Designing a nanobody against Enhancer of rudimentary homolog

The target is Enhancer of rudimentary homolog, from Magnoliopsida: MANNKHTIILMQPTPNRMTRTFMDYGSIGQAMEALCAMYEKKLRDVNPTVQNLTYDISDLFNFIDGLADLSALVYDYTIQAYLPCDRQWIKTKLHRHIRCLARDHGRLY

The starting nanobody, numbered sequentially along its chain, is: QVQLVETGGGLVQAGGSLRLSCAASGNIDDIDWMGWFRQAPGKQRELVAAILLTGNTNYADSVKGRFTISRDNTKGSVYLQMNSLKPEDTAVYYCAAAPGFSSSSGPLYWGRGTQVTVSS

Modelled complex:
């Protein structure tokens, strides 16, 4: 399956270029889960006494839009190359990821 | 455009060391991300190590502690010091570069590759 597309996330959290970082993952899904986990950690840090944090997709998108820069490089086996993907592409994949998690509750995936 | 040229590959005994070099030329002003990939026969190309202009690095788990990526800002060059080499490290090693984080980013630039062979 194409689910194992090596994915590199390029991120600049603040306007300061010294905050640039990157992470790589074995699949698009793993990259999306890591971005969700990053936001969830931020929520927990700001709300340390709340046991059951919840958020909707618009909250996650506001977090993503607040990053000074965000893009991805995703391996495409068909052309044997990494394709650049922008912030909007990432938001679309995050939305799909969140919907799949909601539907897969109690199912094998 | 950007051209990448790898040097430093060759035959080495297990436990030995090699240093790969990648020289970038052309319109390199916007290159923020550089890295090394490798591809063994019958396997998919995999990221080995990468480095940003800021000095931030990342490594594949299989090479952590043995390989070190570095760069020379004045030359536009990136290096891969490979220590404690194993037969499993045998592959063609490719240098790659991305033009940056901005919306003007294109696909990765690739070098031709350099063969590394680790004999037992």
């Amino acid at each position: 399956m194409a689910n194992n597309k090596h994915t590199i996330i390029l991120m600049q959290p603040t306007p300061n270029r010294m905050t640039r970082t990157f992470m790589d993952y074995g699949s698009i899904g793993q990259a999306m889960e890591a971005l969700c986990a990053m936001y969830e950690k931020k929520l927990r840090d700001v709300n340390p006494t709340v046991q059951n944090l919840t958020y909707d997709i618009s909250d996650l998108f506001n977090f993503i839009d607040g990053l000074a820069d965000l893009s991805a490089l995703v391996y495409d086996y068909t052309i044997q190359a990494y394709l650049p993907c922008d912030r909007q592409w990432i938001k679309t994949k995050l939305h799909r990821h969140i919907r799949c998690l909601a539907r897969d509750h109690g199912r094998l995936y | 455009q950007v051209q990448l040229v790898e040097t430093g590959g060759g035959l080495v005994q297990a436990g030995g060391s090699l240093r790969l070099s990648c020289a970038a030329s052309g319109n390199i002003d916007d290159i923020d991300w550089m890295g090394w990939f490798r591809q063994a026969p019958g396997k998919q190309r995999e990221l080995v190590a990468a480095i940003l202009l800021t000095g931030n690095t990342n490594y594949a788990d299989s090479v952590k502690g043995r390989f070190t990526i570095s760069r020379d800002n004045t030359k536009g060059s990136v290096y891969l010091q490979m220590n404690s080499l194993k037969p499993e490290d045998t592959a063609v090693y490719y240098c790659a570069a991305a033009p940056g984080f901005s919306s003007s980013s294109g696909p990765l630039y690739w070098g031709r590759g350099t063969q590394v062979t680790v004999s037992s």

All structures and binding changes here are computed predictions, unconfirmed by measurement.

If the Gly106Gln variant were built, would it outbind the starting design? Result: Yes, it is predicted to, and it becomes the baseline. This CDR3 position only grazes the target's Pro84 before and after, while the binder's Asp32 loses its salt bridge to target Arg17. The contacts do not explain the gain.

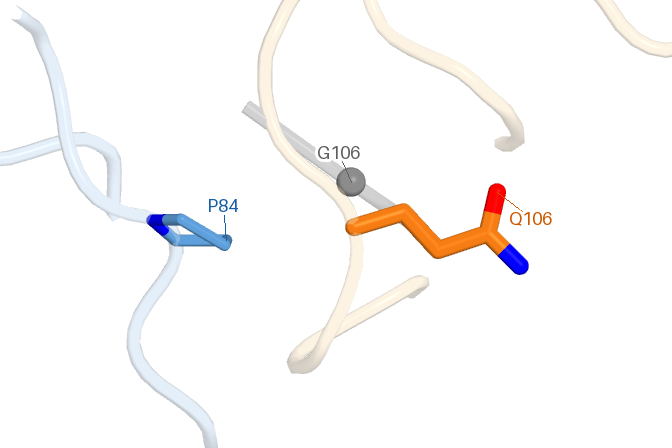
Gly106Gln beside target Pro84, with the old side chain gray, the new one orange and the target's residues blue. Here and below, any dashes link polar atoms that lie close in one sampled model; some don't hold up in repeat predictions, and the text doesn't count them.

Would you expect Asn58Val to loosen the binder's hold? Result: Yes, the predicted hold loosens. In CDR2, Asn58 rests against the target's Phe22 and hydrogen-bonds to its Asp24. Valine's side chain cannot form that bond, and its branching near the backbone may fit badly, though the variant has no reliable pose to confirm this.

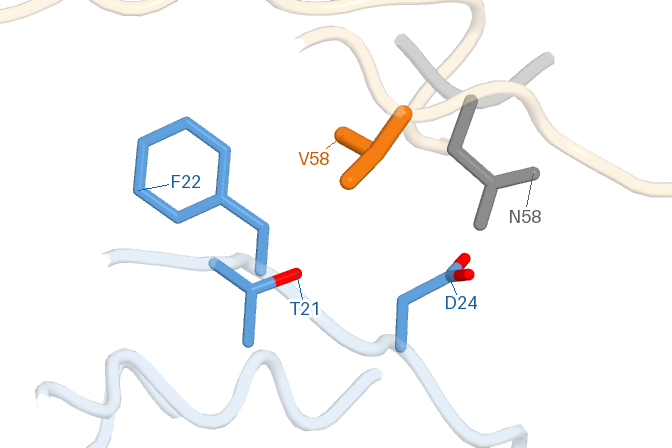
Asn58Val with target Thr21, Phe22 and Asp24.

Would Asn58Phe bind any differently from the baseline? Result: Yes, far more weakly, by prediction. An aromatic ring might seem a natural partner for target Phe22, yet no convincing complex emerges. The ring gives up the hydrogen bond and may be too bulky to pack well in return.

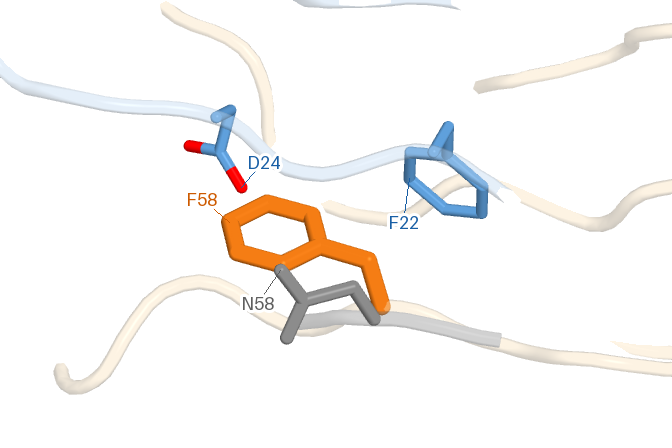
Asn58Phe laid onto the earlier design's pose, near target Phe22 and Asp24.

How would Phe101Pro change the interaction? Result: It is expected to weaken it greatly. Phe101 in CDR3 lies against the target's Leu10, Met11, Gln12 and Arg20. With proline the pose becomes uncertain, probably because a broad packing surface disappears and the loop's backbone is constrained.

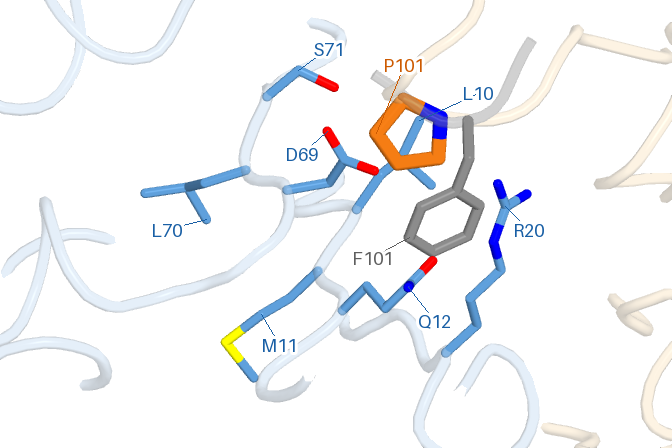
Phe101Pro among target residues including Leu10, Met11, Gln12 and Arg20.

How does Asp32Tyr look for binding? Result: Poor; predicted binding deteriorates sharply. Asp32 in CDR1 forms a salt bridge with target Arg20. Neutral tyrosine cannot replace that charge pairing, which may be why the variant cannot be placed reliably.

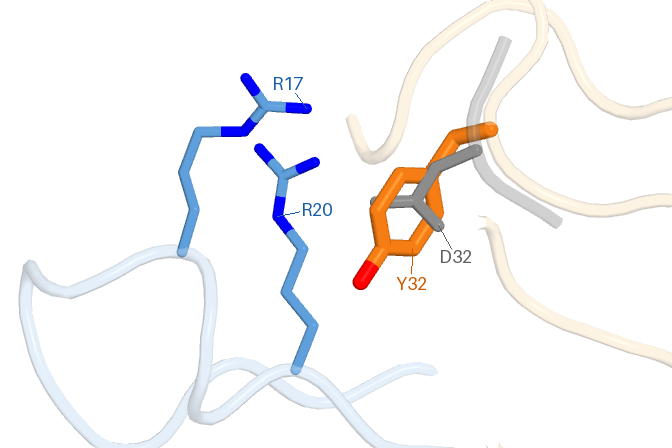
Asp32Tyr with target Arg17 and Arg20.

Would a variant carrying Asp32Tyr + Asn58Arg + Ser105Ala beat the baseline? Result: No, it is predicted to fall far short. It removes the side chains that pair with the target's Arg20 and Asp24, and trims a CDR3 serine that brushes target Pro84. No dependable pose results. Asp32Tyr is damaging alone, so little can be learned about its companions.

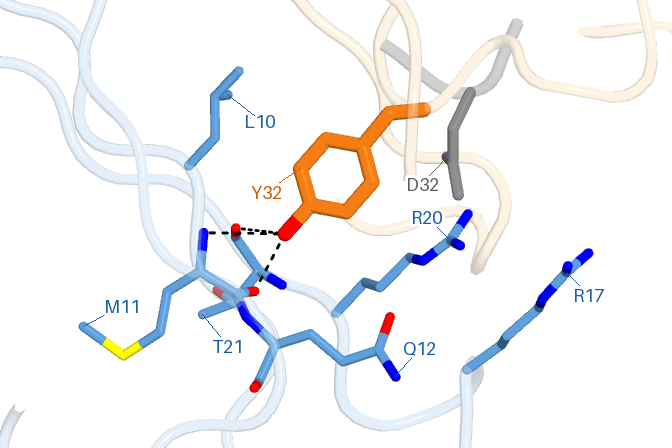
Asp32Tyr in the combined variant, with target residues including Arg17, Arg20 and Thr21.

Would you expect Ala98Val to loosen the hold? Result: Yes, the modelled hold is much looser. Ala98 in CDR3 only just reaches target Leu10, so a larger hydrophobic residue seems reasonable, but valine yields no trustworthy pose. Its branch next to the backbone may be the wrong shape for this space.

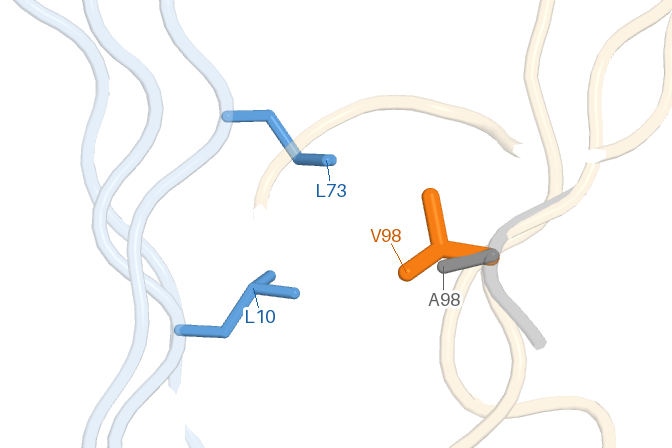
Ala98Val laid onto the earlier design's pose, near target Leu10 and Leu73.

Would Leu53Ile make any difference to binding? Result: Yes, computed binding is far weaker. Leu53 in CDR2 makes only glancing contact with target Arg17, yet its isomer leaves the complex poorly defined. So light a contact does not account for the loss.

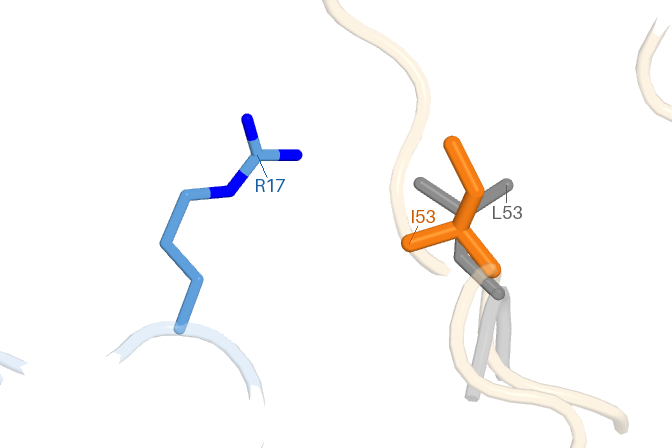
Leu53Ile beside target Arg17.

How would Ala98Leu change the interaction? Result: It is predicted to strengthen it, and joins Gly106Gln in the baseline. Where alanine hardly reaches target Leu10, leucine nestles against both that residue and target Leu73, although the binder's Phe101 loses contact with target Gln12. Leucine is longer than valine and branches farther out, so it plausibly reaches this hydrophobic patch without crowding its own backbone.

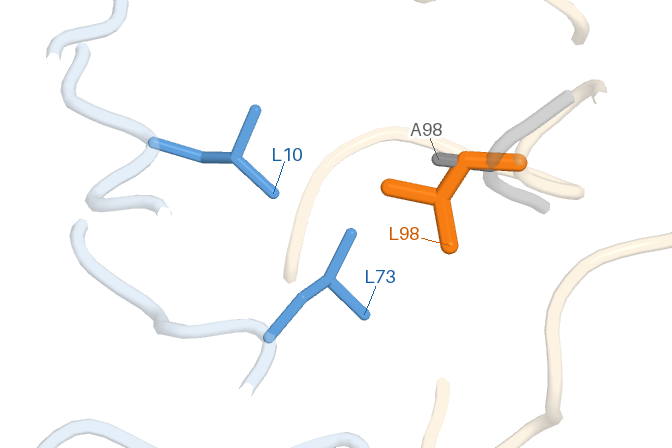
Ala98Leu with target Leu10 and Leu73.

How does Ala50Gly + Leu52Asp + Ser102Leu look for binding? Result: Poor, with a large predicted loss. In the baseline's CDR2, Ala50 touches target Phe22 and Leu52 spans target Arg20, Thr21 and Phe22, while Ser102 in CDR3 hydrogen-bonds to target Asp69. The variant has no clear pose. Reduced hydrophobic packing and the missing hydroxyl could both contribute, but their effects cannot be separated.

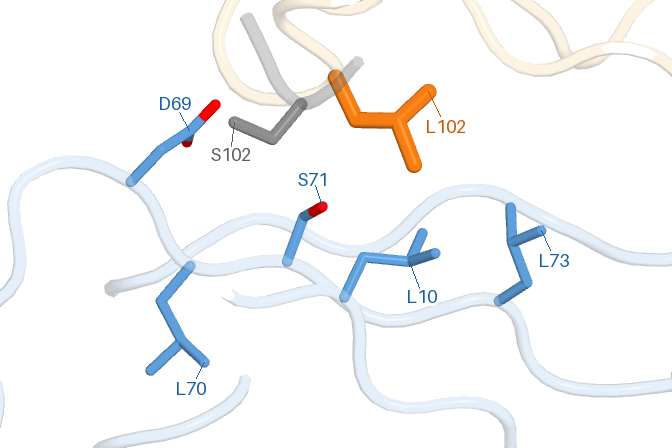
Ser102Leu with target residues including Asp69, Leu70 and Ser71.

If Leu53Arg + Asn58Leu + Phe101Trp were built, would it beat the baseline? Result: Most likely yes, by prediction, and all three substitutions carry forward. Position 53 has no persistent target contact before or after. Leu58 trades asparagine's hydrogen bond for packing along target Phe22, Met23 and Asp24, perhaps fitting where valine and phenylalanine do not. The larger ring of Trp101 keeps target Leu10, Met11 and Arg20 and adds Thr21 and Asp69. The binder's Ser103 also gains a hydrogen bond to target Ser71. No single substitution can take the credit.

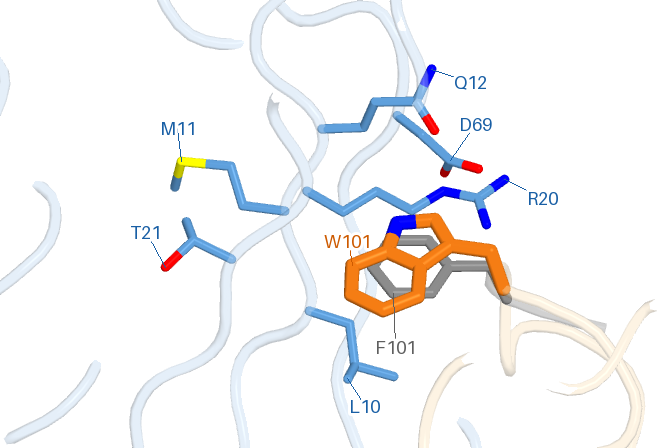
Phe101Trp with target residues including Leu10, Met11, Arg20, Thr21 and Asp69.

Would you expect Thr54Pro to loosen the hold? Result: Yes, the predicted hold loosens greatly. This CDR2 position meets target Met18 either way, but the binder's Trp101 loses target Thr21, and its Ser103 loses the bond to target Ser71. Proline may distort the loop enough to shift distant contacts.

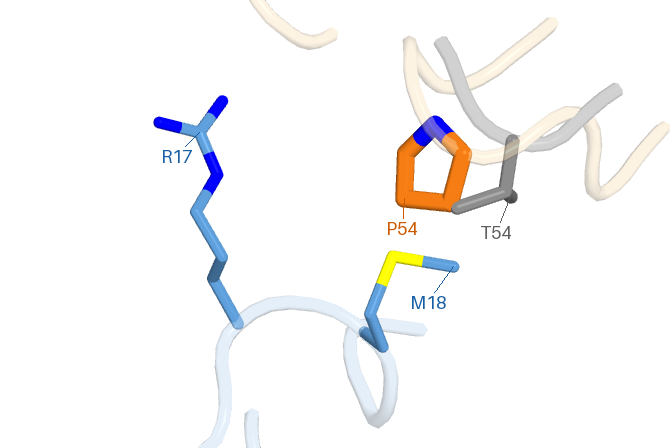
Thr54Pro with target Arg17 and Met18.

Would Ser104Arg bind any differently from the baseline? Result: No, predicted binding is essentially the same, and the baseline keeps serine. Ser104 in CDR3 touches target Asp86, whereas arginine finds no stable partner despite its complementary charge. The bond from binder Ser103 to target Ser71 also disappears, suggesting that neither contact is essential.

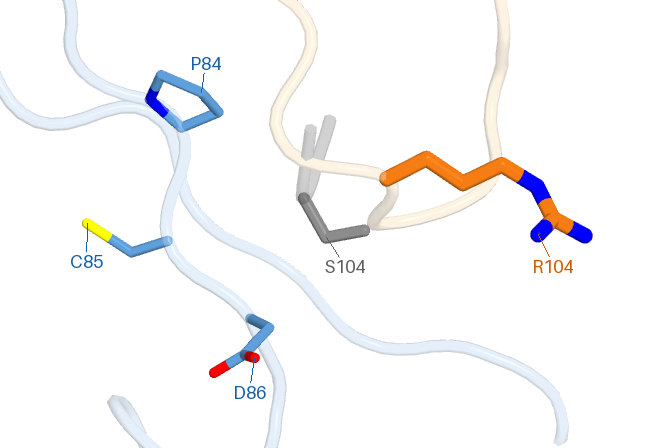
Ser104Arg with target Pro84, Cys85 and Asp86.

How would Leu108Pro change the interaction? Result: It is expected to weaken it. Leu108 in CDR3 sits against the target's Leu73 and Tyr82, and the shorter proline keeps only Leu73. The bond from binder Ser103 to target Ser71 goes too. New packing between binder Pro107 and target Pro84 apparently cannot compensate.

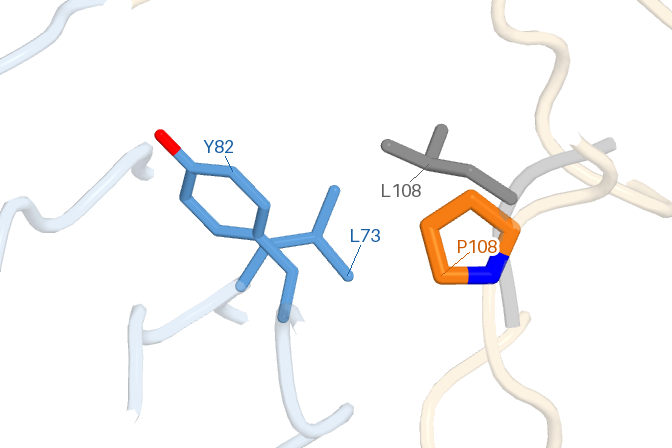
Leu108Pro with target Leu73 and Tyr82.

How does Ala50Phe look for binding? Result: Poor; modelled binding falls steeply. The small methyl group of Ala50 already meets target Phe22, and phenylalanine leaves the binder's placement in doubt. There is probably no room for a ring here.

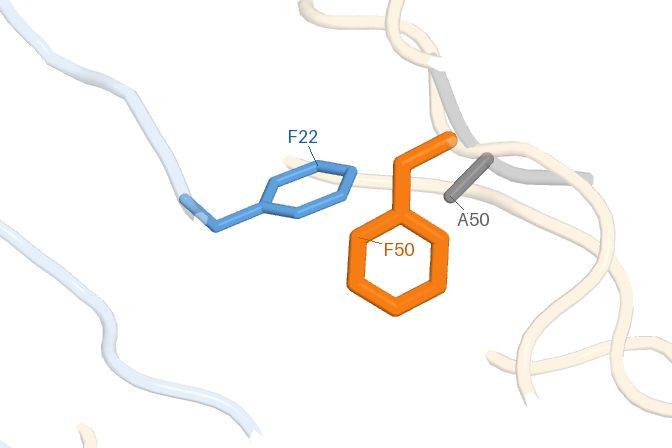
Ala50Phe beside target Phe22.

Would a Trp33Phe variant outbind the baseline? Result: Yes, it is predicted to, and it becomes the new baseline. Both rings at this CDR1 position contact the target's Ile8, Leu10 and Phe22, while binder Trp101 loses its contact with target Thr21. The smaller, less polar ring may suit this hydrophobic patch better, but the contacts alone do not show why.

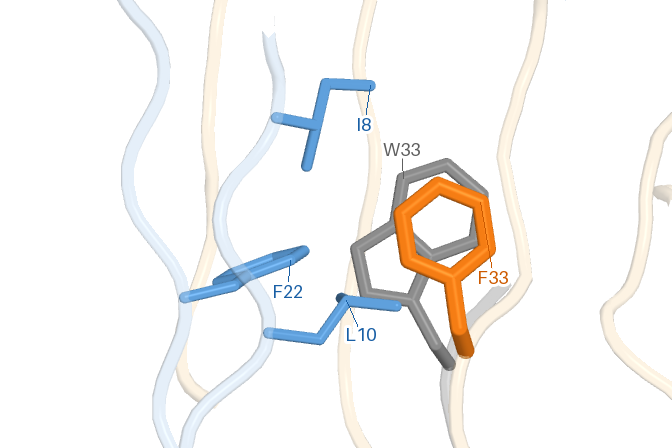
Trp33Phe with target Ile8, Leu10 and Phe22.

With Phe33 now in the binder, would you expect Thr54Pro to loosen the hold? Result: Yes, the predicted loss is again large. Contact with target Met18 persists, binder Asp32 regains its salt bridge to target Arg17, and framework Leu47 reaches target Asp24, but Phe33 loses target Ile8. Different contacts shift in the two Thr54Pro variants, suggesting that the shared problem is proline's constraint on the backbone.

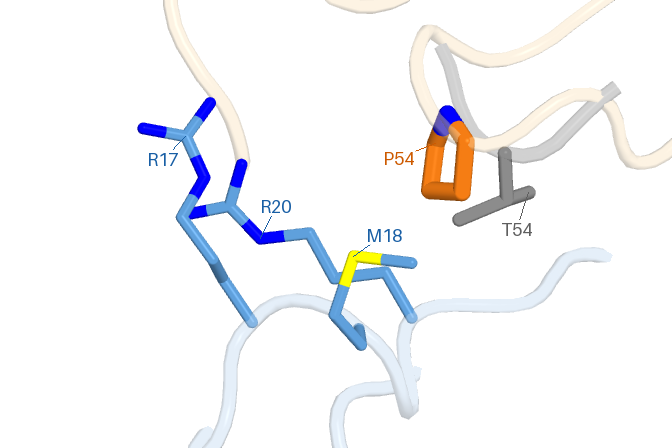
Thr54Pro with target Arg17, Met18 and Arg20.

Would Ile28Val make any difference to binding? Result: Essentially none is predicted, so the baseline keeps isoleucine. Neither residue at this CDR1 position makes lasting contact with the target, which fits the neutral outcome.

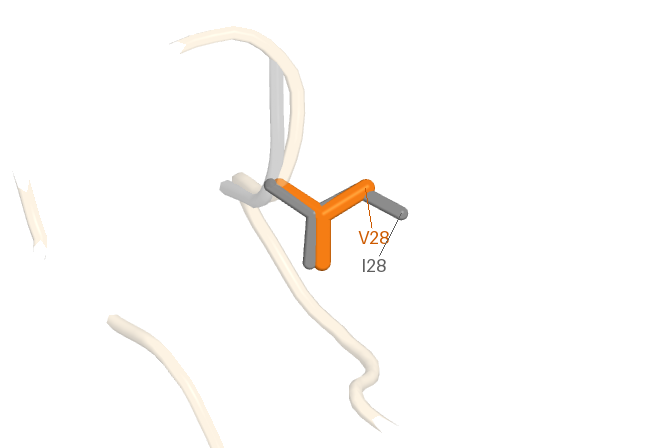
Ile28Val, with no target residue close enough to be drawn.

The best design carries Trp33Phe + Leu53Arg + Asn58Leu + Ala98Leu + Phe101Trp + Gly106Gln. It is predicted to bind far better than the start, through a confidently modelled interface. Its sequence is: QVQLVETGGGLVQAGGSLRLSCAASGNIDDIDFMGWFRQAPGKQRELVAAILRTGNTLYADSVKGRFTISRDNTKGSVYLQMNSLKPEDTAVYYCAALPGWSSSSQPLYWGRGTQVTVSS

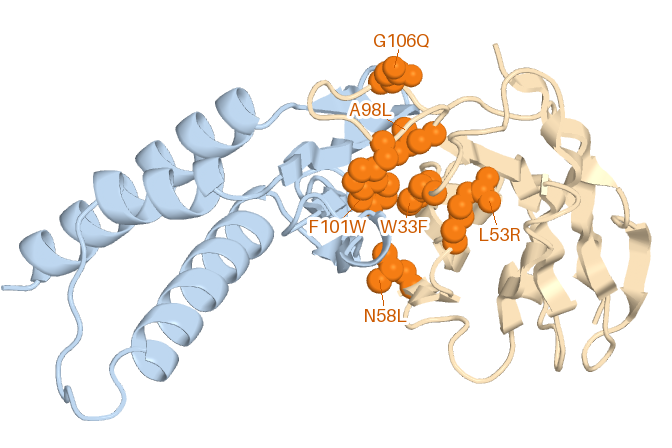
The final complex, with the target pale blue, the binder pale orange and the side chains that differ from the start as orange spheres.

For this target, the predictions favor hydrophobic side chains of well-matched shape. The binder's Phe33 covers target Ile8, Leu10 and Phe22, and a large aromatic at 101 spans target Leu10, Met11, Gln12, Arg20 and Asp69. Target Phe22 is surrounded by the binder's small Ala50 and its leucines at 52 and 58, although Leu58, Trp101 and Arg53 are supported only as a group. Leu108 and the framework's Phe37 and Trp110 gather around target Tyr82. Leucine is also preferred at binder position 98, though its packing is not among the final model's main contacts.

Among polar contacts, the predictions favor keeping an acidic residue at binder position 32, opposite target Arg20. The final model also has hydrogen bonds from the binder's Gln39, Asn56 and Arg45 backbone to target Gln80, Thr21 and Tyr75 respectively, though no variant tests them. In the binder, the predictions argue against proline at 54, 101 or 108, phenylalanine at 50 or 58, and branching close to the backbone, as with isoleucine at 53 or valine at 58 or 98.